Scientist: The target is alkaline-shock protein from Bacillota: MKKLLGNNTKGVTAYGDNVLFSIIQLATLEISGVDSLVGKGVKMNIAAGIVNVSVTIKVRADVSCADVAFRVQNNIKRTLETTTDFKAGTIDVNILGVEFKEYKDINTL

The starting minibinder is: GPFDKPDLSEDSNFTVTRKVDGKEQTATFTNKKKTQTLIIEDENGNVIEELVFDDPNYVLDPVLTEDGILPEIYELKQ

Backbone model:
Amino acid sequence: MKKLLGNNTKGVTAYGDNVLFSIIQLATLEISGVDSLVGKGVKMNIAAGIVNVSVTIKVRADVSCADVAFRVQNNIKRTLETTTDFKAGTIDVNILGVEFKEYKDINTL
Amino acid sequence: GPFDKPDLSEDSNFTVTRKVDGKEQTATFTNKKKTQTLIIEDENGNVIEELVFDDPNYVLDPVLTEDGILPEIYELKQ
Repeated sequence: MKKLLGNNTKGVTAYGDNVLFSIIQLATLEISGVDSLVGKGVKMNIAAGIVNVSVTIKVRADVSCADVAFRVQNNIKRTLETTTDFKAGTIDVNILGVEFKEYKDINTL
Repeated sequence: GPFDKPDLSEDSNFTVTRKVDGKEQTATFTNKKKTQTLIIEDENGNVIEELVFDDPNYVLDPVLTEDGILPEIYELKQ
């Protein structure tokens, strides 16, 4: 109780940053072709009931980057707008493929 | 999802970064007002490829290959 009051200075909505973060994280990870989130993985900017999102992901080899990105964007928008009172703004997807040899070695197993 | 076309009537952005043998490339995809732009840069920010495509029946796709990030045009079918 007291901790929630002390942490409200960031302009957190009734759902809290951790709820929105979890919604976006799960909506990203459930897309076929997404391997994992990278680092913090999700960044949000919330203003006037609009959530702007940036996610950073790794993808499997042999997938279309555009297909994965569009599916992630659509699923985040759909999930956010159906489960909360927020509207989705921009949803940026950053695909990080650090080493092609690394993906190739993983997929030969 | 997989049975729906991407909605290229809405603005969207994504980036792809690939690193091979310590060398990095970055592809930046932008779709604005049905115009797709794909810019592929090397690790120093030099533009390797710059493509503009304005036919919404196609997607300008950055593909991860052994030779780098290469552009591919993918035809959308129903």

Colleague: All structures and binding outcomes here are computed, not measured.

Scientist: What happens with the binder edits Pro2→Tyr/Arg18→Leu/Glu41→Lys?

Colleague: Predicted binding is improved, and this becomes the working design. Arg18, on the binder's first strand, only grazes target Gly97, Val98 and Phe100, whereas leucine rests against Phe100. That nonpolar pairing may help, though no edit is isolated. Positions 2 and 41 make no lasting contact.

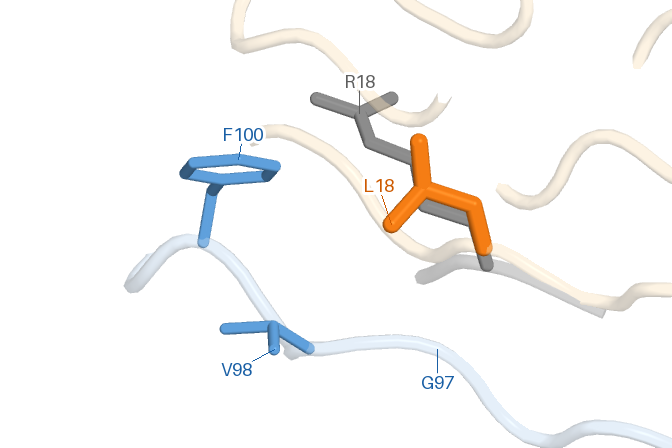
Arg18→Leu near target Gly97, Val98 and Phe100, with the old side chain gray, the new orange and target residues blue. Only one of the repeated predictions is pictured each time, with dashes for its possible hydrogen bonds; the text follows the consensus of the predictions, so the two can differ.

Scientist: And Phe29→Tyr/Glu72→Lys/Gln78→Asn?

Colleague: These are expected to enhance affinity and are carried forward. Tyrosine keeps the second strand's aromatic contact with target Phe70, while positions 72 and 78 stay off the interface. Binder Phe3 also gains contact with target Asp67, but the credit can't be assigned.

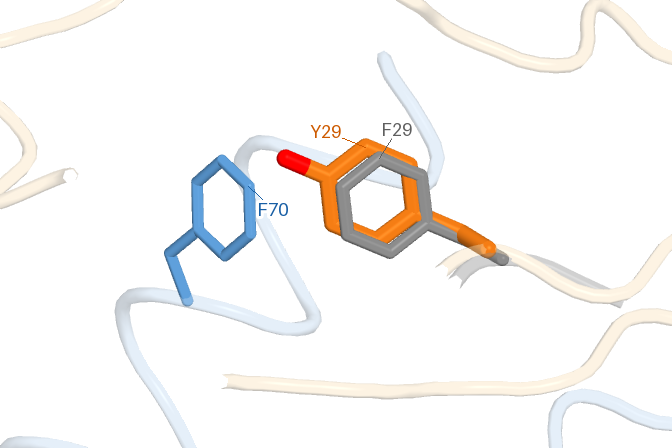
Phe29→Tyr beside target Phe70.

Scientist: What about Tyr2→Leu/Glu10→Asn/Thr17→Ile?

Colleague: That variant is predicted to bind worse and is dropped. Isoleucine preserves Thr17's backbone hydrogen bonds to target Ile95 and Gly97 and its contact with Leu96. The loop edits remove only faint contacts, and new hydrogen bonds appear elsewhere, so the contacts don't explain the decline.

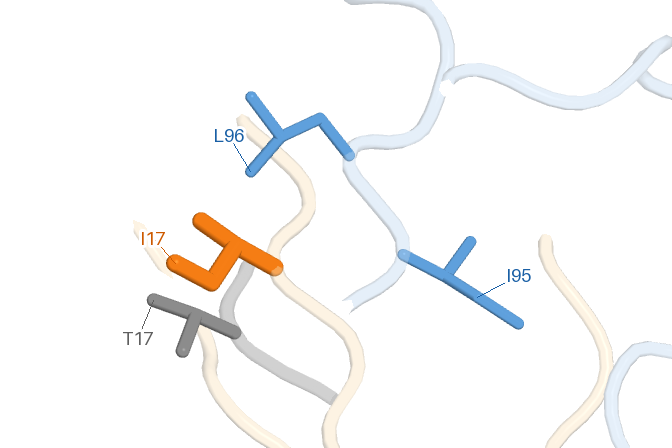
Thr17→Ile beside target Ile95 and Leu96.

Scientist: How does Phe14→Tyr/Val16→Met/Leu18→Met fare?

Colleague: Predicted binding is greatly reduced, with no reliable placement of the binder, so the working design stands. Binder Phe14 normally nestles among target Cys65, Ala66, Ala69, Phe70 and Val93, and binder Val16 meets Cys65 and Ile95. An added hydroxyl or a longer chain may fit this nonpolar patch poorly.

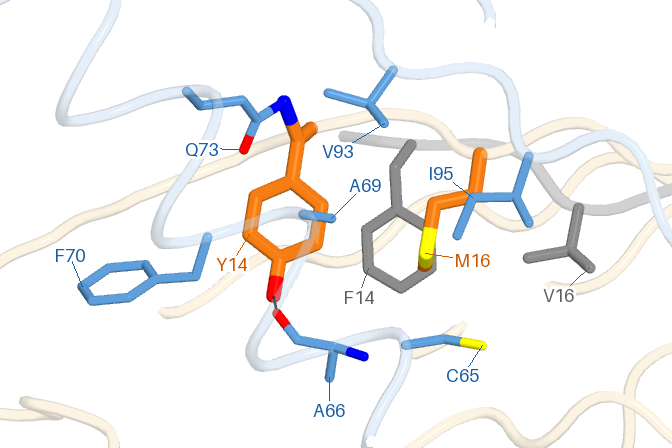
Phe14→Tyr/Val16→Met with target Cys65, Ala66, Ala69, Phe70, Val93 and Ile95.

Scientist: What does Asn13→Tyr/Thr15→Gln/Val16→Tyr do?

Colleague: It is expected to reduce affinity sharply, gives no trustworthy complex, and is discarded. In the working design, Asn13 hydrogen-bonds to target Gln73 and Asp92, while Thr15 pairs its backbone with target Val93 and Ile95 and bonds to Asn94. Larger side chains, especially at 16, could obstruct this strand pairing.

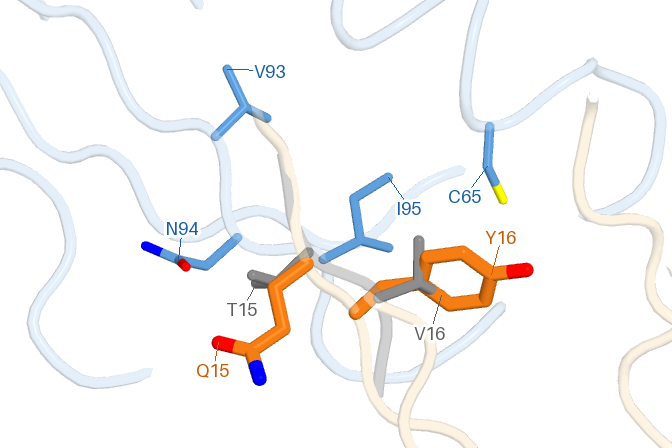
Thr15→Gln/Val16→Tyr near target Cys65, Val93, Asn94 and Ile95.

Scientist: And Asp4→Ser/Val16→Pro/Thr17→Leu?

Colleague: This is predicted to bind far worse, with an uncertain position on the target, and isn't kept. Binder Asp4 only brushes the target, so proline is the likelier cause. It lacks a backbone NH and could distort the strand between the hydrogen bonds of binder residues 15 and 17.

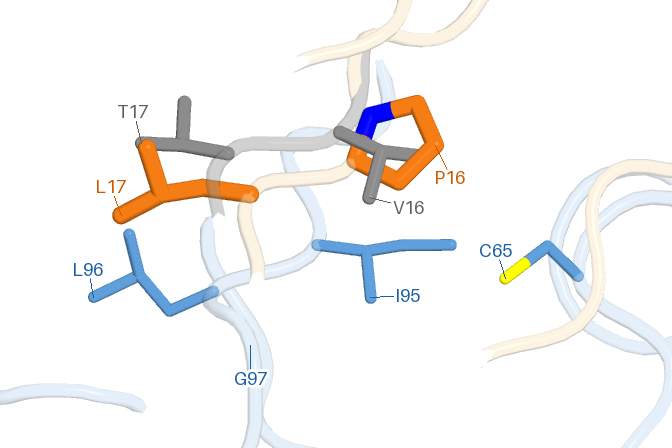
Val16→Pro/Thr17→Leu near target Cys65, Ile95, Leu96 and Gly97.

Scientist: What comes of Leu8→Ile/Val16→Ile/Leu64→Ile?

Colleague: Predicted binding is greatly reduced, so we keep the working design. Residue 8 still meets target Phe70, residue 16 meets Cys65 and Ile95, and residue 64 keeps Cys65 while trading Val98 for Phe100. However, binder Ser12 loses its hydrogen bond to target Gln73, and binder Pro62 leaves Cys65. Shape may matter here as much as hydrophobicity.

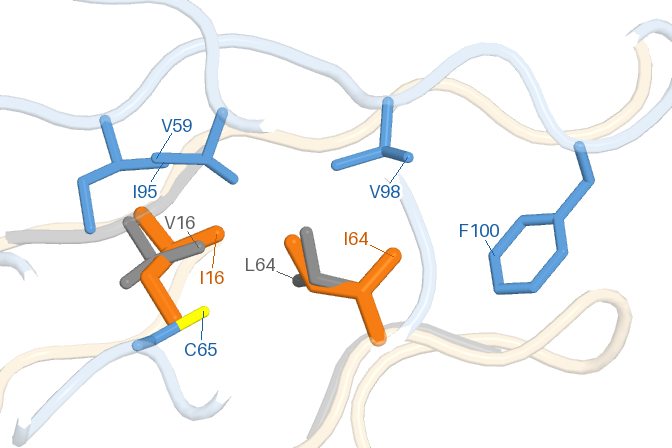
Val16→Ile/Leu64→Ile near target Val59, Cys65, Ile95, Val98 and Phe100.

Scientist: How about Phe3→Leu/Leu8→Ala/Ser12→Ala?

Colleague: These are expected to reduce affinity and are set aside. Binder Phe3 lies against Ala66, Asp67 and Phe70 on the target's helix, but leucine only skims Arg71 as the binder shifts. Ala8 loses target Phe70, and Ala12 touches it but gives up the Gln73 hydrogen bond. The smaller side chains probably cover the helix less well.

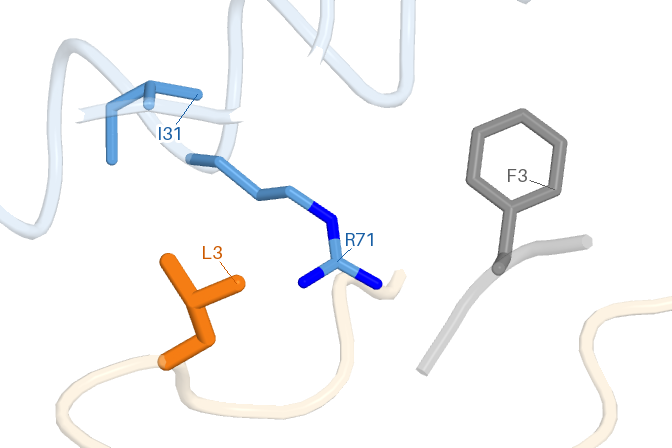
Phe3→Leu with target Ile31 and Arg71, the old binder overlaid on the new pose.

Scientist: And Phe3→Arg/Thr15→Ser/Val59→Met?

Colleague: The result is predicted to bind worse and isn't adopted. Serine retains Thr15's hydrogen bonds, and methionine adds target Ala66 to Val59's contact with Phe70. But Arg3 has no stable partner, and binder Asp61 loses its bond to the backbone of target Cys65. Either loss could contribute.

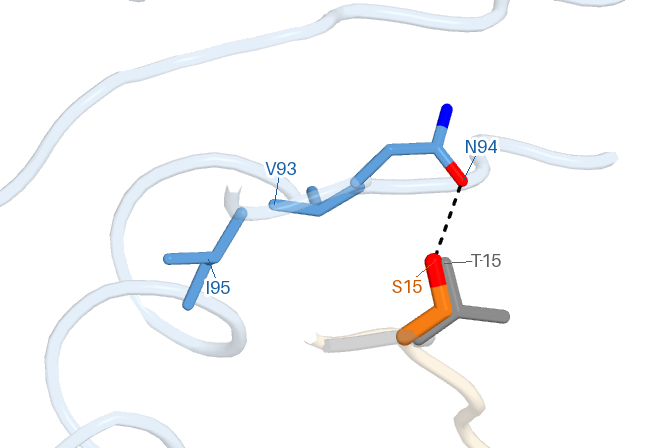
Thr15→Ser beside target Val93, Asn94 and Ile95.

Scientist: What happens with Glu10→Ile/Ile48→Leu/Phe53→Thr?

Colleague: Predicted binding is improved, making this the new working design. Binder Glu10 loses a faint contact with target Lys77, and none of the new residues touches the target consistently. Binder Leu8 and Glu66 even lose contacts, so the interface offers no clear explanation.

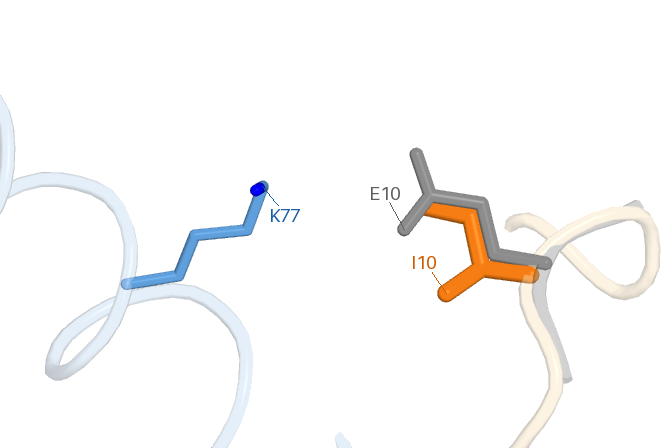
Glu10→Ile near target Lys77.

Scientist: What about Tyr2→His/Phe3→Glu/Ser12→Leu?

Colleague: That is expected to reduce affinity, so it is left behind. Leu12 replaces the Gln73 hydrogen bond with packing against target Ala69, Phe70 and Gln73, while binder Phe14 and Val59 lose Phe70. His2 and Glu3 make no lasting contact, and glutamate is probably a poor substitute for a ring near acidic target Asp67.

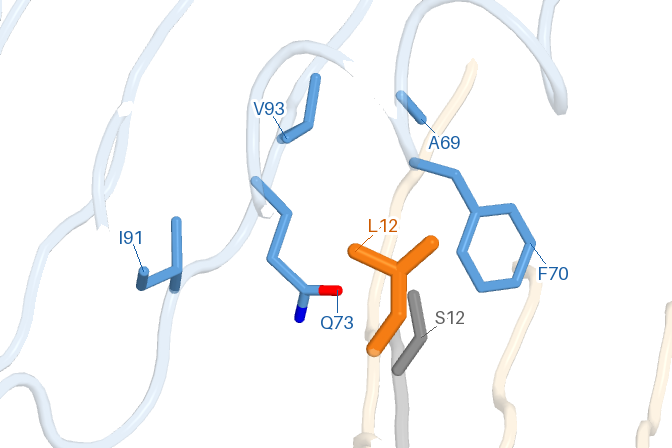
Ser12→Leu near target Ala69, Phe70, Gln73, Ile91 and Val93.

Scientist: How does Ser12→Thr/Val16→Lys/Thr17→Val fare?

Colleague: It is predicted to bind far worse, yields no dependable arrangement, and is dropped. The edits at 12 and 17 are modest, but lysine would bring a charge to where valine meets target Cys65 and Ile95. Burying that charge is plausibly costly.

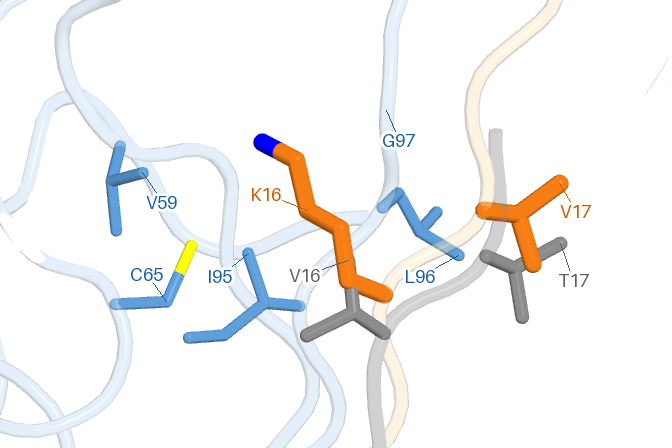
Val16→Lys/Thr17→Val near target Val59, Cys65, Ile95, Leu96 and Gly97.

Scientist: And Thr15→Trp/Val16→Ile/Thr17→Ser?

Colleague: Predicted binding is greatly reduced, the binder's placement is doubtful, and the working design stays. All these residues sit in the stretch paired with the target's strand. Tryptophan could crowd target Asn94, and serine favors strands less than threonine does, though Ile16 also appeared in an earlier steep decline.

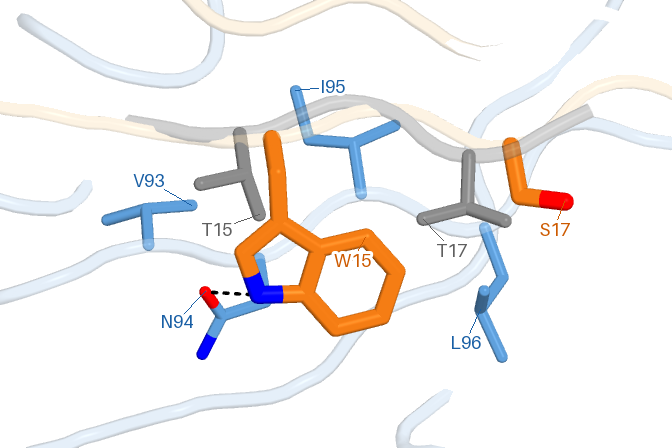
Thr15→Trp/Thr17→Ser beside target Val93, Asn94, Ile95 and Leu96.

Scientist: What does Phe3→Trp/Phe14→Leu/Tyr29→Phe do?

Colleague: It is expected to reduce affinity greatly and isn't kept. Trp3 reaches target Ser64 but loses Phe70, while Leu14 gains target Ile95 but loses Ala66 and Phe70. Binder residue 29 still touches Phe70, and binder Leu8 returns to it, but these may not replace the lost aromatic contacts.

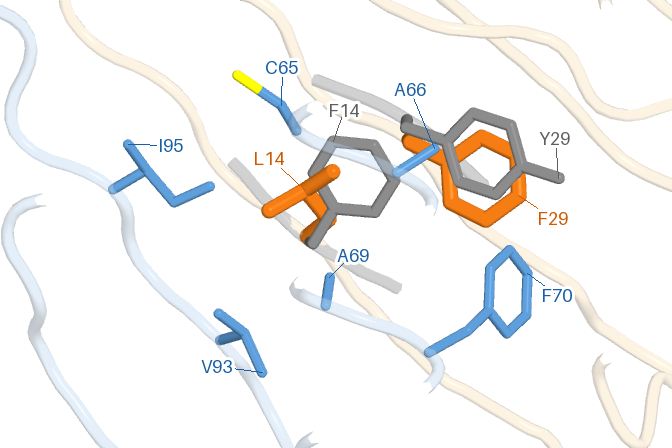
Phe14→Leu/Tyr29→Phe with target Cys65, Ala66, Ala69, Phe70, Val93 and Ile95.

Scientist: How about Ser12→Ile/Val59→Ile/Leu64→Ile?

Colleague: This variant is predicted to bind worse and is discarded. Ile59 keeps target Phe70, and Ile64 keeps Cys65 and adds Phe100. Ile12 leans on target Phe70 and Gln73 but can't form serine's side-chain hydrogen bond, which the extra packing may not repay.

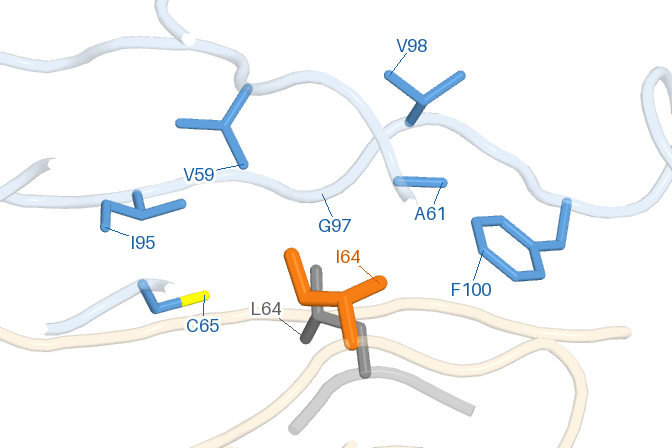
Leu64→Ile near target Val59, Cys65, Ile95, Val98 and Phe100.

Scientist: And Phe3→Arg/Thr17→Leu/Pro62→Gly?

Colleague: Predicted binding is greatly reduced, so the working design holds. Arg3 keeps target Asp67 but loses Ala66 and Phe70, and sits close to the like-charged Arg71. Binder Ser12 also loses its Gln73 bond. Those costs may outweigh Leu17's added contact with target Leu96 and Gly62's new backbone bond with Cys65.

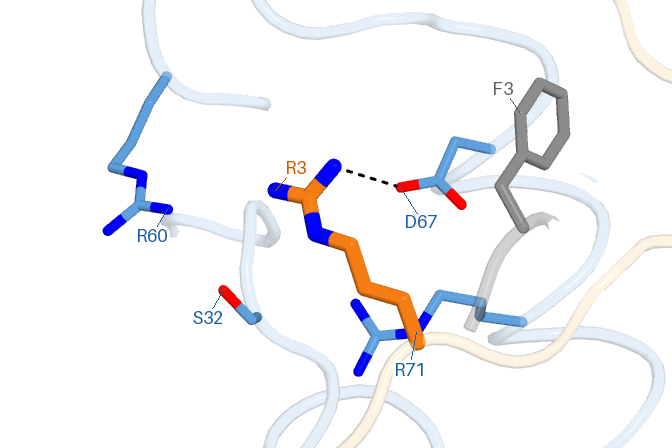
Phe3→Arg near target Ser32, Arg60, Asp67 and Arg71, the old binder overlaid on the new pose.

Scientist: Which design comes out best overall?

Colleague: The one combining Pro2→Tyr/Arg18→Leu/Glu41→Lys, Phe29→Tyr/Glu72→Lys/Gln78→Asn and Glu10→Ile/Ile48→Leu/Phe53→Thr. It is predicted to bind far better than the start, with a confidently modelled interface.

Its sequence is: GYFDKPDLSIDSNFTVTLKVDGKEQTATYTNKKKTQTLIIKDENGNVLEELVTDDPNYVLDPVLTEDGILPKIYELKN

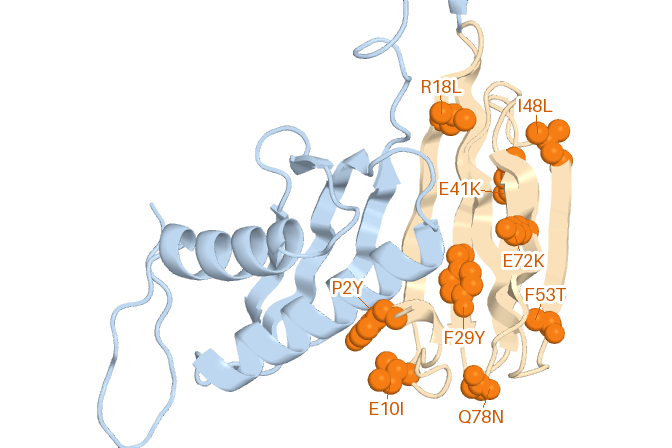
The final complex, target pale blue and binder pale orange, with side chains changed from the start as orange spheres.

Scientist: So what does this target want from a binder?

Colleague: The predictions favor a strand that pairs with target Val93, Ile95 and Gly97, using strand-friendly threonines at binder positions 15 and 17. They favor Phe14 on the nonpolar patch between the target's helix and strand, and small, nonpolar Val16 against Cys65 and Ile95. Every variant replacing Val16 is predicted to bind far worse, though each carries other edits.

On the helix, the favored design surrounds target Phe70 with binder Phe3, Pro6, Phe14, Tyr29 and Val59, and places binder Leu64 against Cys65. Small, polar binder Ser12 bonds to target Gln73, while binder Asp61, never edited, bonds to target Ser64 and the backbone of Cys65 and Ala66.

The predictions argue against bulk, charge or proline at binder position 16, replacing the phenylalanines at 3 and 14, and trading Ser12's hydrogen bond for nonpolar packing.